Designing a minibinder against a DUF2007 domain protein

The target is a DUF2007 domain-containing protein from an Acidobacteriota bacterium.

Target sequence: MGRVEADALRDGELVYLAASLGEARQVEELLTGNGVDYVAQVEELGRTTLFGSPRHGAGFYVPAGQAQYCRSLLAGAGLGRVVTDEPEDRP

Starting binder sequence: SNMSPEELRYELYELYPQAAELYQKVPEEKKKLAKELMNTVNDATMDTLEEAYRRATALLKKIQ

Predicted structure:
Amino acid sequence: MGRVEADALRDGELVYLAASLGEARQVEELLTGNGVDYVAQVEELGRTTLFGSPRHGAGFYVPAGQAQYCRSLLAGAGLGRVVTDEPEDRP
Amino acid sequence: SNMSPEELRYELYELYPQAAELYQKVPEEKKKLAKELMNTVNDATMDTLEEAYRRATALLKKIQ
């Protein structure tokens, strides 16, 4: 369990956006320690300057069937960038 | 400039447990520096890796 290749996840779902190395390390430790396969990818976080230079962080993707579990796990650990996105388009 | 972002990230990841160990071992007057080293590593981002690495290594030299 742990960090896997991007194509190893069927429809991976984004659950966390880490802005710093310490934050990313905590997420990795929690997911690995709880037996969750994940993909970590570089993500744009927004712009850092008036002229819009992008900032980068780490996006964590988990199997969609584990996404709610992972969000609860990460939020319960006090991590502040859990992605709790919109309801699906399917009402 | 000699290290890729991936190498810098790896080096910073390796520095954190070293900093944490130093925090436990150093005399009280150096604990603030060791904590600053831990914070420097943790607060680094993909966009600040080189600066964070330079600062972290300078702090490490002050402690040792």

Every structure and binding outcome described here is a computed prediction rather than a measurement.

Problem: Does N42L+M46D, in the starting binder's second helix and the loop after it, help or hurt?

Solution: It hurts predicted binding. Neither this candidate nor the starting design can be placed reliably on the target, so contacts offer no explanation. The starting design remains the incumbent, the best so far and the basis for the next candidate.

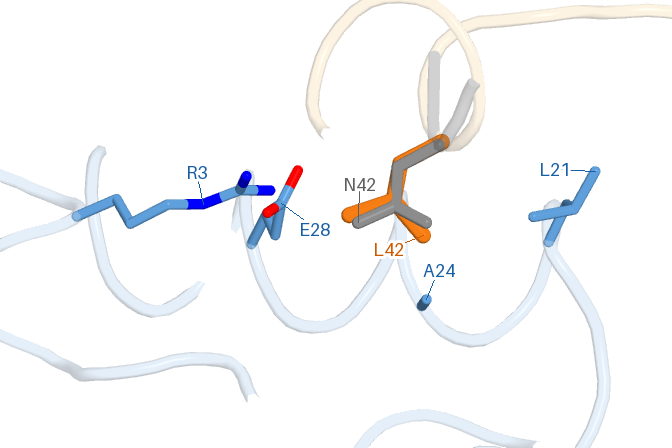
N42L is shown with the old binder overlaid on the new pose, the old side chain gray, the new one orange, and target Arg3, Leu21, Ala24 and Glu28 blue. Dashes in these pictures mark polar contacts in a single prediction; a bond that most other predictions lack is treated as absent in the text.

Problem: Determine whether Y10R, in the binder's first helix, retains, exceeds or falls short of the incumbent's binding.

Solution: It exceeds it in the prediction, and Y10R is carried forward. An aromatic side chain becomes a positive one, but binder Arg10 makes no consistent contact with the target, leaving the gain unexplained.

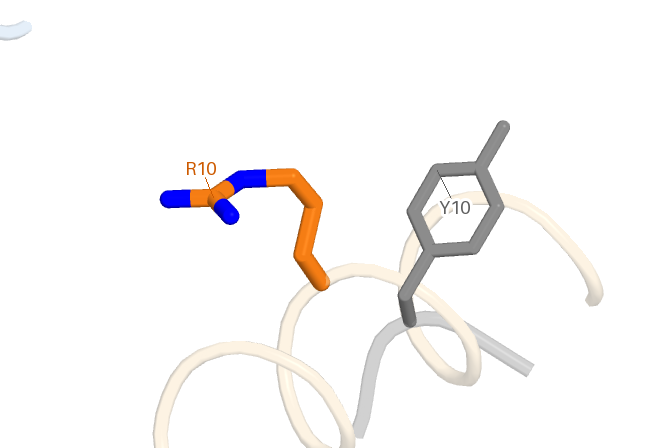
Y10R is shown, with no target residue near enough to draw.

Problem: Does E6N+R9W, in the first helix, make the binder bind the target better?

Solution: Yes, predicted binding goes up, and both changes are kept. Binder Glu6 only grazes target Arg3, whereas Asn6 rests on target Gln41 and hydrogen bonds to the Val42 backbone. Binder Arg9 touches target Leu21 but sits near the similarly charged Arg3. Trp9 instead spreads over target Leu21, Ala24, Ala40, Gln41, Ala58 and Phe60, a mostly nonpolar patch that plausibly suits a large ring. Binder Met46 also gains contact with target Leu21 and Val42, although binder Arg10 now lies near target Arg3. Neither change can be credited alone.

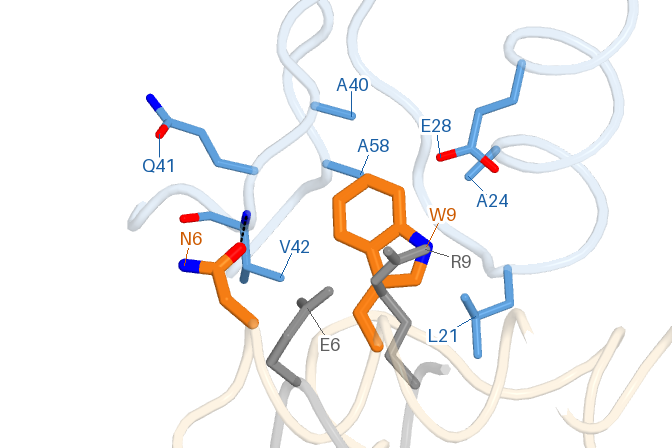
E6N+R9W is shown with target Leu21, Ala24, Glu28, Ala40, Gln41, Val42 and Ala58.

Problem: Is it true that Y16F, in the first helix, binds more poorly than the incumbent?

Solution: Yes, it is predicted to bind worse. Both Tyr16 and Phe16 of the binder lie against target Arg25, but binder Leu49 loses touch with target Leu21. The tyrosine hydroxyl may suit the polar surroundings of an arginine, and Tyr16 stays.

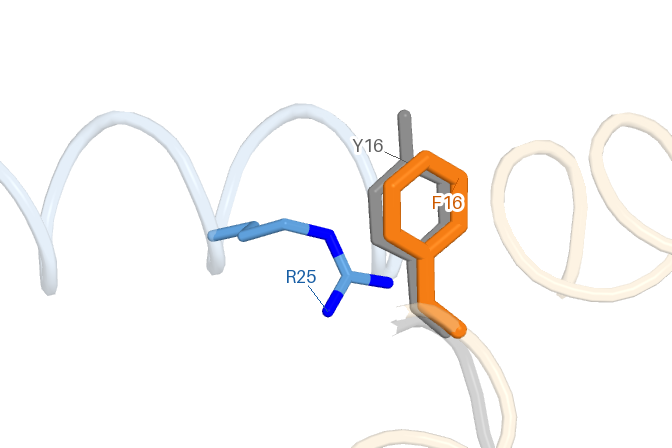
Y16F is shown with target Arg25.

Problem: Does M46F, in the loop between the binder's second and third helices, help or hurt?

Solution: It helps predicted binding and joins the incumbent. Binder Met46 touches target Ser20, Leu21, Val42, His56, Gly57 and Ala58. Phe46 keeps all of these and also reaches target Ala19 and Ala24, suggesting that a flat, rigid ring fills this site better than a flexible chain.

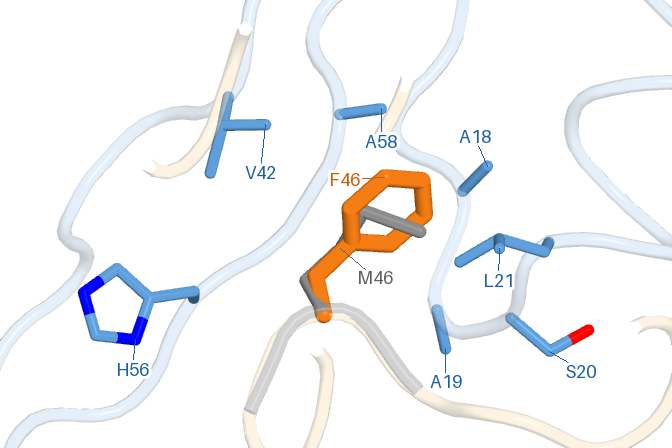
M46F is shown with target Ala18, Ala19, Ser20, Leu21, Val42, His56 and Ala58.

Problem: Determine whether Y16R retains, exceeds or falls short of the incumbent's binding.

Solution: It falls short in the prediction and is dropped. Binder Arg16 still leans on target Arg25, but the two positive charges probably repel. The first helix also loses packing between binder Asn6, Trp9 and Leu12 and target Val42, Phe60 and Leu21, respectively.

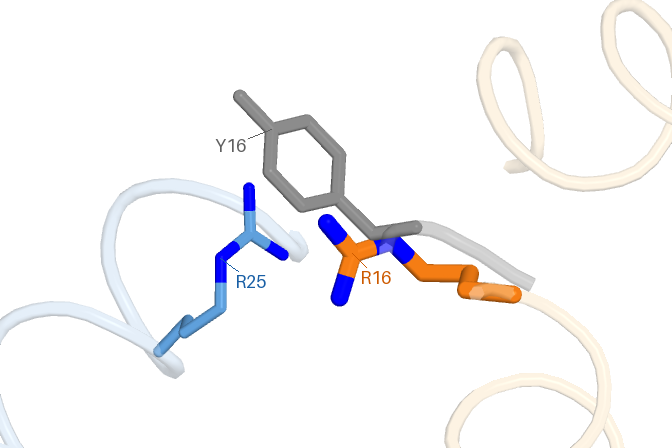
Y16R is shown with target Arg25.

Problem: Does F46P make the binder bind the target better?

Solution: No, it is predicted to bind worse, so Phe46 stays. Binder Pro46 reaches only target His56 and Gly57, and binder Trp9 parts from target Ala40, Gln41 and Phe60. Binder Tyr13 gains contacts with target Leu21 and Glu28, apparently without making up the loss. Proline probably leaves the site underfilled and may also reshape the loop.

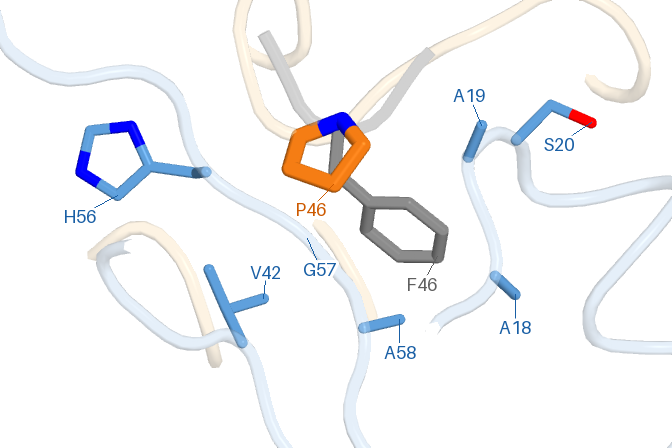
F46P is shown with target Ala18, Ala19, Ser20, Val42, His56, Gly57 and Ala58.

Problem: Is it true that Y16R+R55K, in the binder's first and third helices, binds more poorly than the incumbent?

Solution: Yes, modelled binding is weaker, and neither change is kept. Binder Arg16 again brings positive charge near target Arg25, while binder position 55 has no lasting target contact as arginine or lysine. The backbone hydrogen bond between binder Asn42 and target Gly22 also disappears. Since Y16R loses alone, it is the likelier cause.

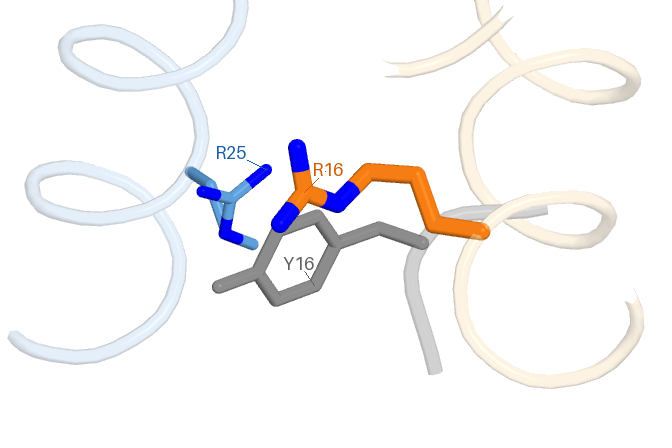
Y16R is shown beside target Arg25.

Problem: Does L12M, in the first helix, help or hurt?

Solution: It hurts predicted binding, so binder Leu12 stays. Leucine and methionine both sit against target Leu21, and the contacts do not account for the difference.

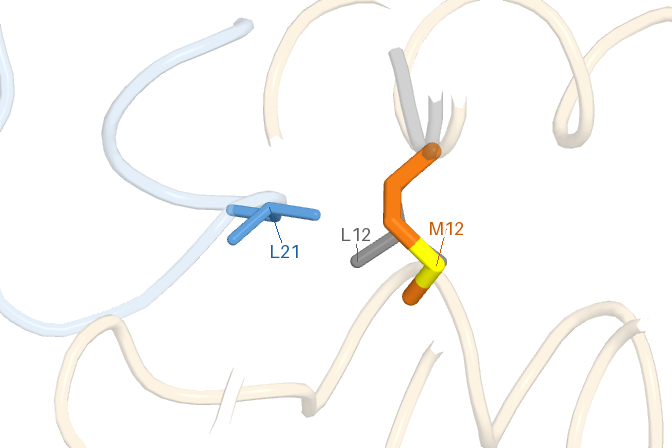
L12M is shown with target Leu21.

Problem: Determine whether R10D retains, exceeds or falls short of the incumbent's binding.

Solution: Its computed binding falls short, and Arg10 stays. Binder Arg10 now lies against target Arg3, despite their like charges, and forms a salt bridge with target Glu28. Asp10 bridges to target Arg3 instead, and binder Tyr13 gains a hydrogen bond to target Glu28. The charge reversal removes an apparent repulsion, but the lost salt bridge may be worth more than the new one.

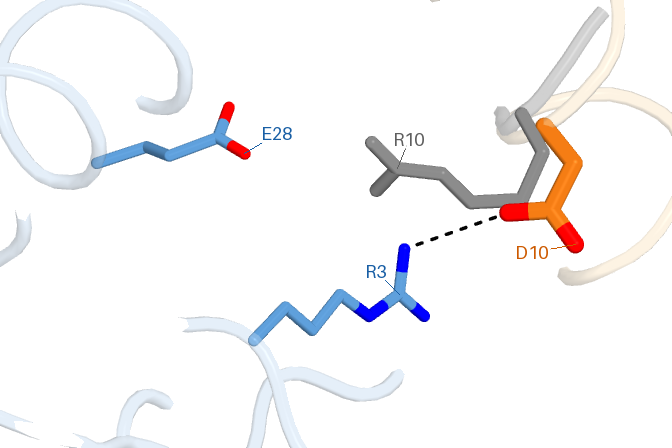
R10D is shown with target Arg3 and Glu28.

Problem: Does P5L+L12D, in the first helix, make the binder bind the target better?

Solution: No, predicted binding is far worse, and both changes are discarded. Binder Leu5 keeps the contact Pro5 makes with target Val42 and adds target His56. Binder Asp12 sets a charge against nonpolar target Leu21 where leucine was, probably at the cost of shedding water. Binder Trp9 and Phe46 also lose target Phe60 and Ala24, respectively. The effects of the two changes cannot be separated.

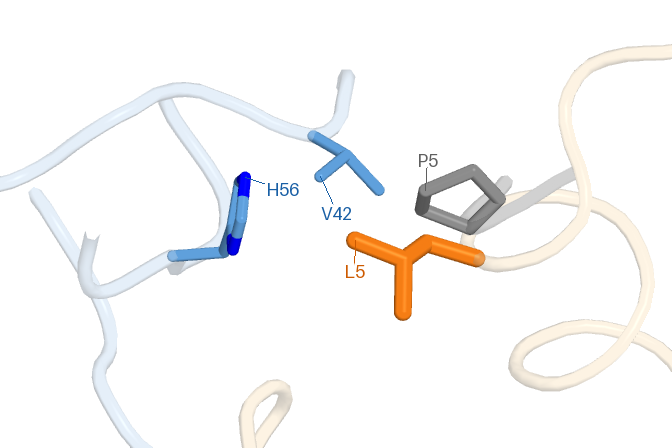
P5L is shown with target Val42 and His56.

Problem: Is it true that D47Q, in the binder's loop, binds more poorly than the incumbent?

Solution: Yes, it is expected to bind far more poorly, so Asp47 stays. Binder Asp47 forms a salt bridge with target Arg55 and hydrogen bonds to both the backbone and side chain of target His56. Gln47 still touches that arginine and bonds to the histidine side chain, but the salt bridge goes and the backbone bond moves to target Pro54. A short, negative side chain seems to suit this spot.

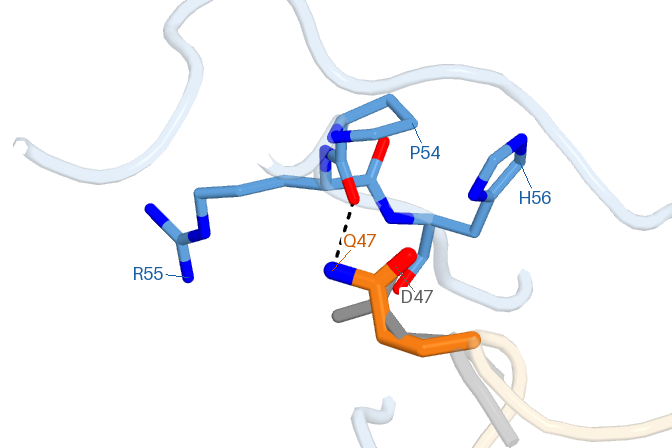
D47Q is shown with target Pro54, Arg55 and His56.

Problem: Does F46Y help or hurt?

Solution: It hurts predicted binding greatly and is dropped. Binder Tyr46 keeps target Val42, His56, Gly57 and Ala58 but loses Ala19, Ser20, Leu21 and Ala24. Other contacts rearrange too, and binder Asn6 loses its hydrogen bond to target Val42. The site may lack room or a partner for the added hydroxyl.

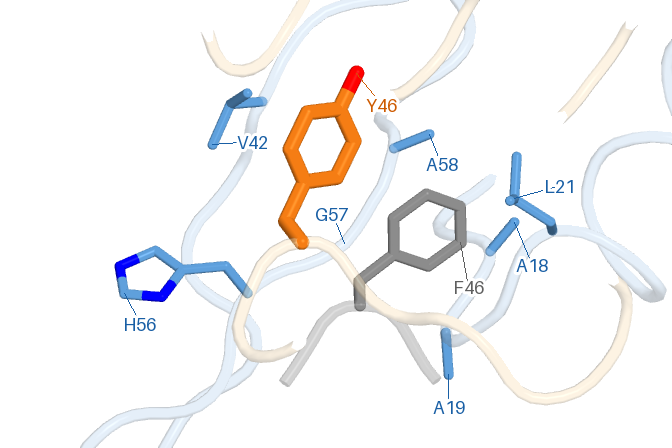
F46Y is shown with target Ala18, Ala19, Leu21, Val42, His56, Gly57 and Ala58.

Problem: Determine whether F46L retains, exceeds or falls short of the incumbent's binding.

Solution: It falls far short in the prediction, and Phe46 stays. Binder Leu46 also gives up target Ala19, Ser20, Leu21 and Ala24, suggesting that being nonpolar is not enough without phenylalanine's shape. The contacts do not explain why leucine costs more than proline.

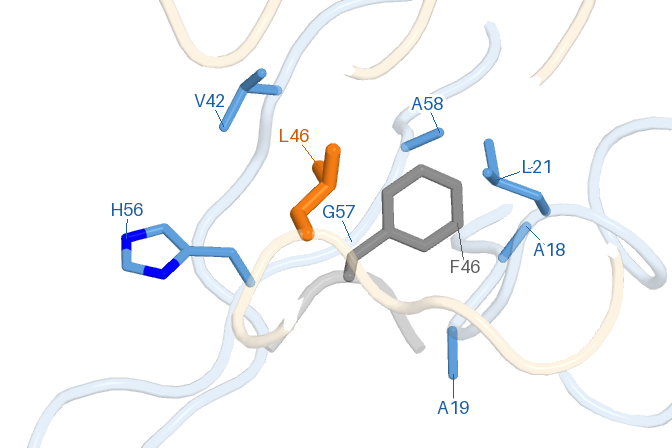
F46L is shown with target Ala18, Ala19, Leu21, Val42, His56, Gly57 and Ala58.

Problem: Does P17D+N42D, in the first and second helices, make the binder bind the target better?

Solution: No, predicted binding stays about the same, and the incumbent stands. Binder position 17 has no regular target partner either way. Binder Asp42 keeps the backbone bond to target Gly22 and turns a hydrogen bond with target Arg25 into a salt bridge. Binder Tyr13 and Tyr16 gain hydrogen bonds as well, but binder Asn6 and Ala44 lose contacts with target Val42 and Leu21, respectively, perhaps cancelling the gains.

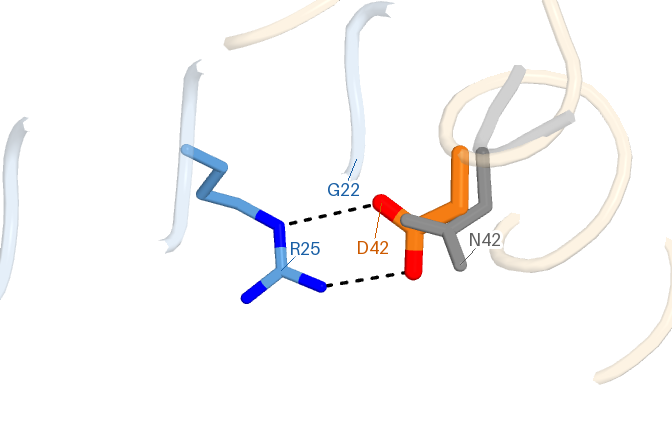
N42D is shown with target Gly22 and Arg25.

Problem: Is it true that Y13Q, in the first helix, binds more poorly than the incumbent?

Solution: No, it is predicted to bind more strongly and becomes the incumbent. Binder Tyr13 rests against target Arg25 and Glu28, whereas Gln13 hydrogen bonds to target Arg3 and Glu28. An amide can both accept and donate hydrogen bonds, which probably suits a position between opposite charges.

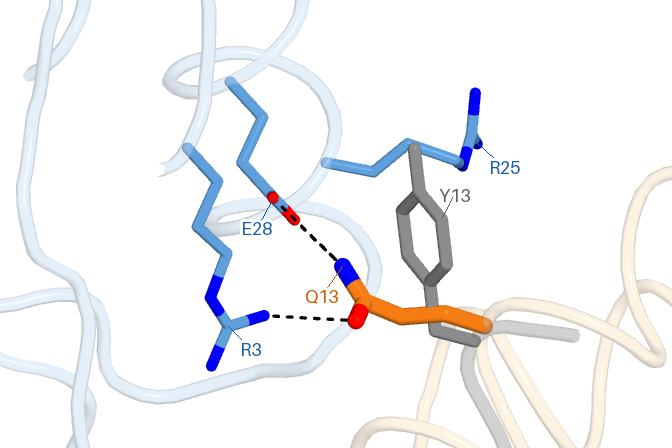
Y13Q is shown with target Arg3, Arg25 and Glu28.

Problem: With binder Gln13 in place, does P17D+N42D help or hurt?

Solution: It helps predicted binding, and both changes are kept. Binder Asp17 again has no consistent contact, and binder Asp42 again forms a salt bridge with target Arg25. This time binder Asn6 and Ala44 keep their contacts, which may explain the difference, although binder Trp9 and Phe46 lose target Arg3 and Ala18, respectively. Neither change is tested alone, but the pair's value evidently depends on the surrounding sequence.

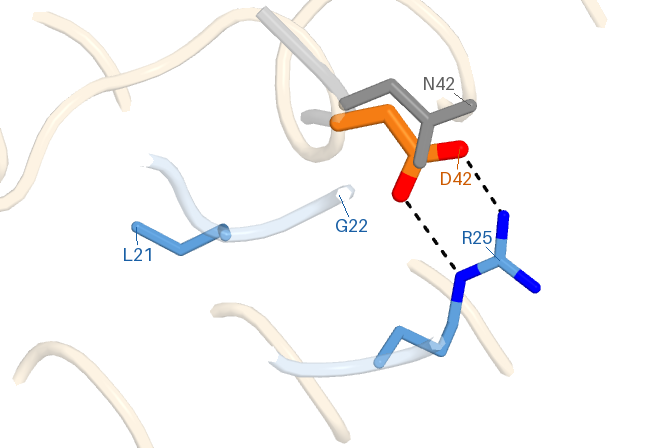
N42D is shown with target Leu21, Gly22 and Arg25.

Problem: Determine whether F46T retains, exceeds or falls short of the incumbent's binding.

Solution: Its modelled binding falls short, so it is dropped. Small, polar binder Thr46 touches only target Val42 and Gly57, probably leaving much of the site empty. Neighbouring binder Asp47 loses its hold on target Arg55 and the His56 backbone, and a new salt bridge from binder Arg10 to target Glu5 does not rescue the candidate.

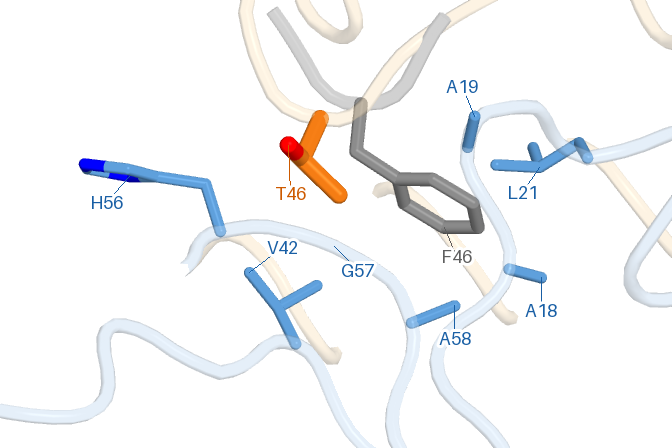
F46T is shown with target Ala18, Ala19, Leu21, Val42, His56, Gly57 and Ala58.

The best design overall carries E6N+R9W+Y10R+Y13Q+P17D+N42D+M46F. It is predicted to bind far better than the starting design, with a confidently modelled interface.

Final binder sequence: SNMSPNELWRELQELYDQAAELYQKVPEEKKKLAKELMNTVDDATFDTLEEAYRRATALLKKIQ

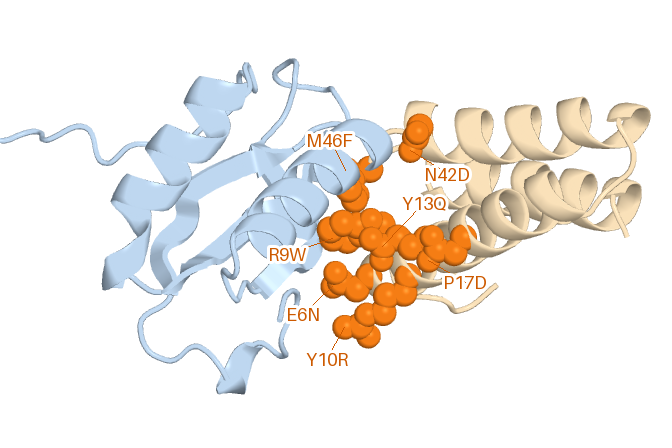
The whole final complex shows the target in pale blue, the binder in pale orange, and the side chains that differ from the start as orange spheres.

The predictions favor a binder that covers the nonpolar surface around target Leu21, Ala24, Val42 and Ala58 with two aromatic side chains, Trp9 and Phe46. At binder position 46, phenylalanine outperforms methionine, proline and threonine, and outperforms tyrosine and leucine by a wide margin. Binder Leu12, Val41, Ala44 and Leu49 surround target Leu21, while the backbone at binder positions 42 and 44 hydrogen bonds to that of target Gly22 and Leu21.

Around this core, the predictions favor matched polar groups on the binder: Asp47 beside target Arg55 and His56, Gln13 between target Arg3 and Glu28, and Tyr16 against target Arg25. Binder Asn6 and Asp42 pair with the target's Val42 backbone and Arg25, although they, like Trp9, are supported only as parts of paired changes. Binder Arg10 is preferred to tyrosine or aspartate for less clear reasons. The predictions argue against replacing binder Phe46 or Leu12, neutralizing binder Asp47, or placing a positive charge at binder position 16, next to target Arg25.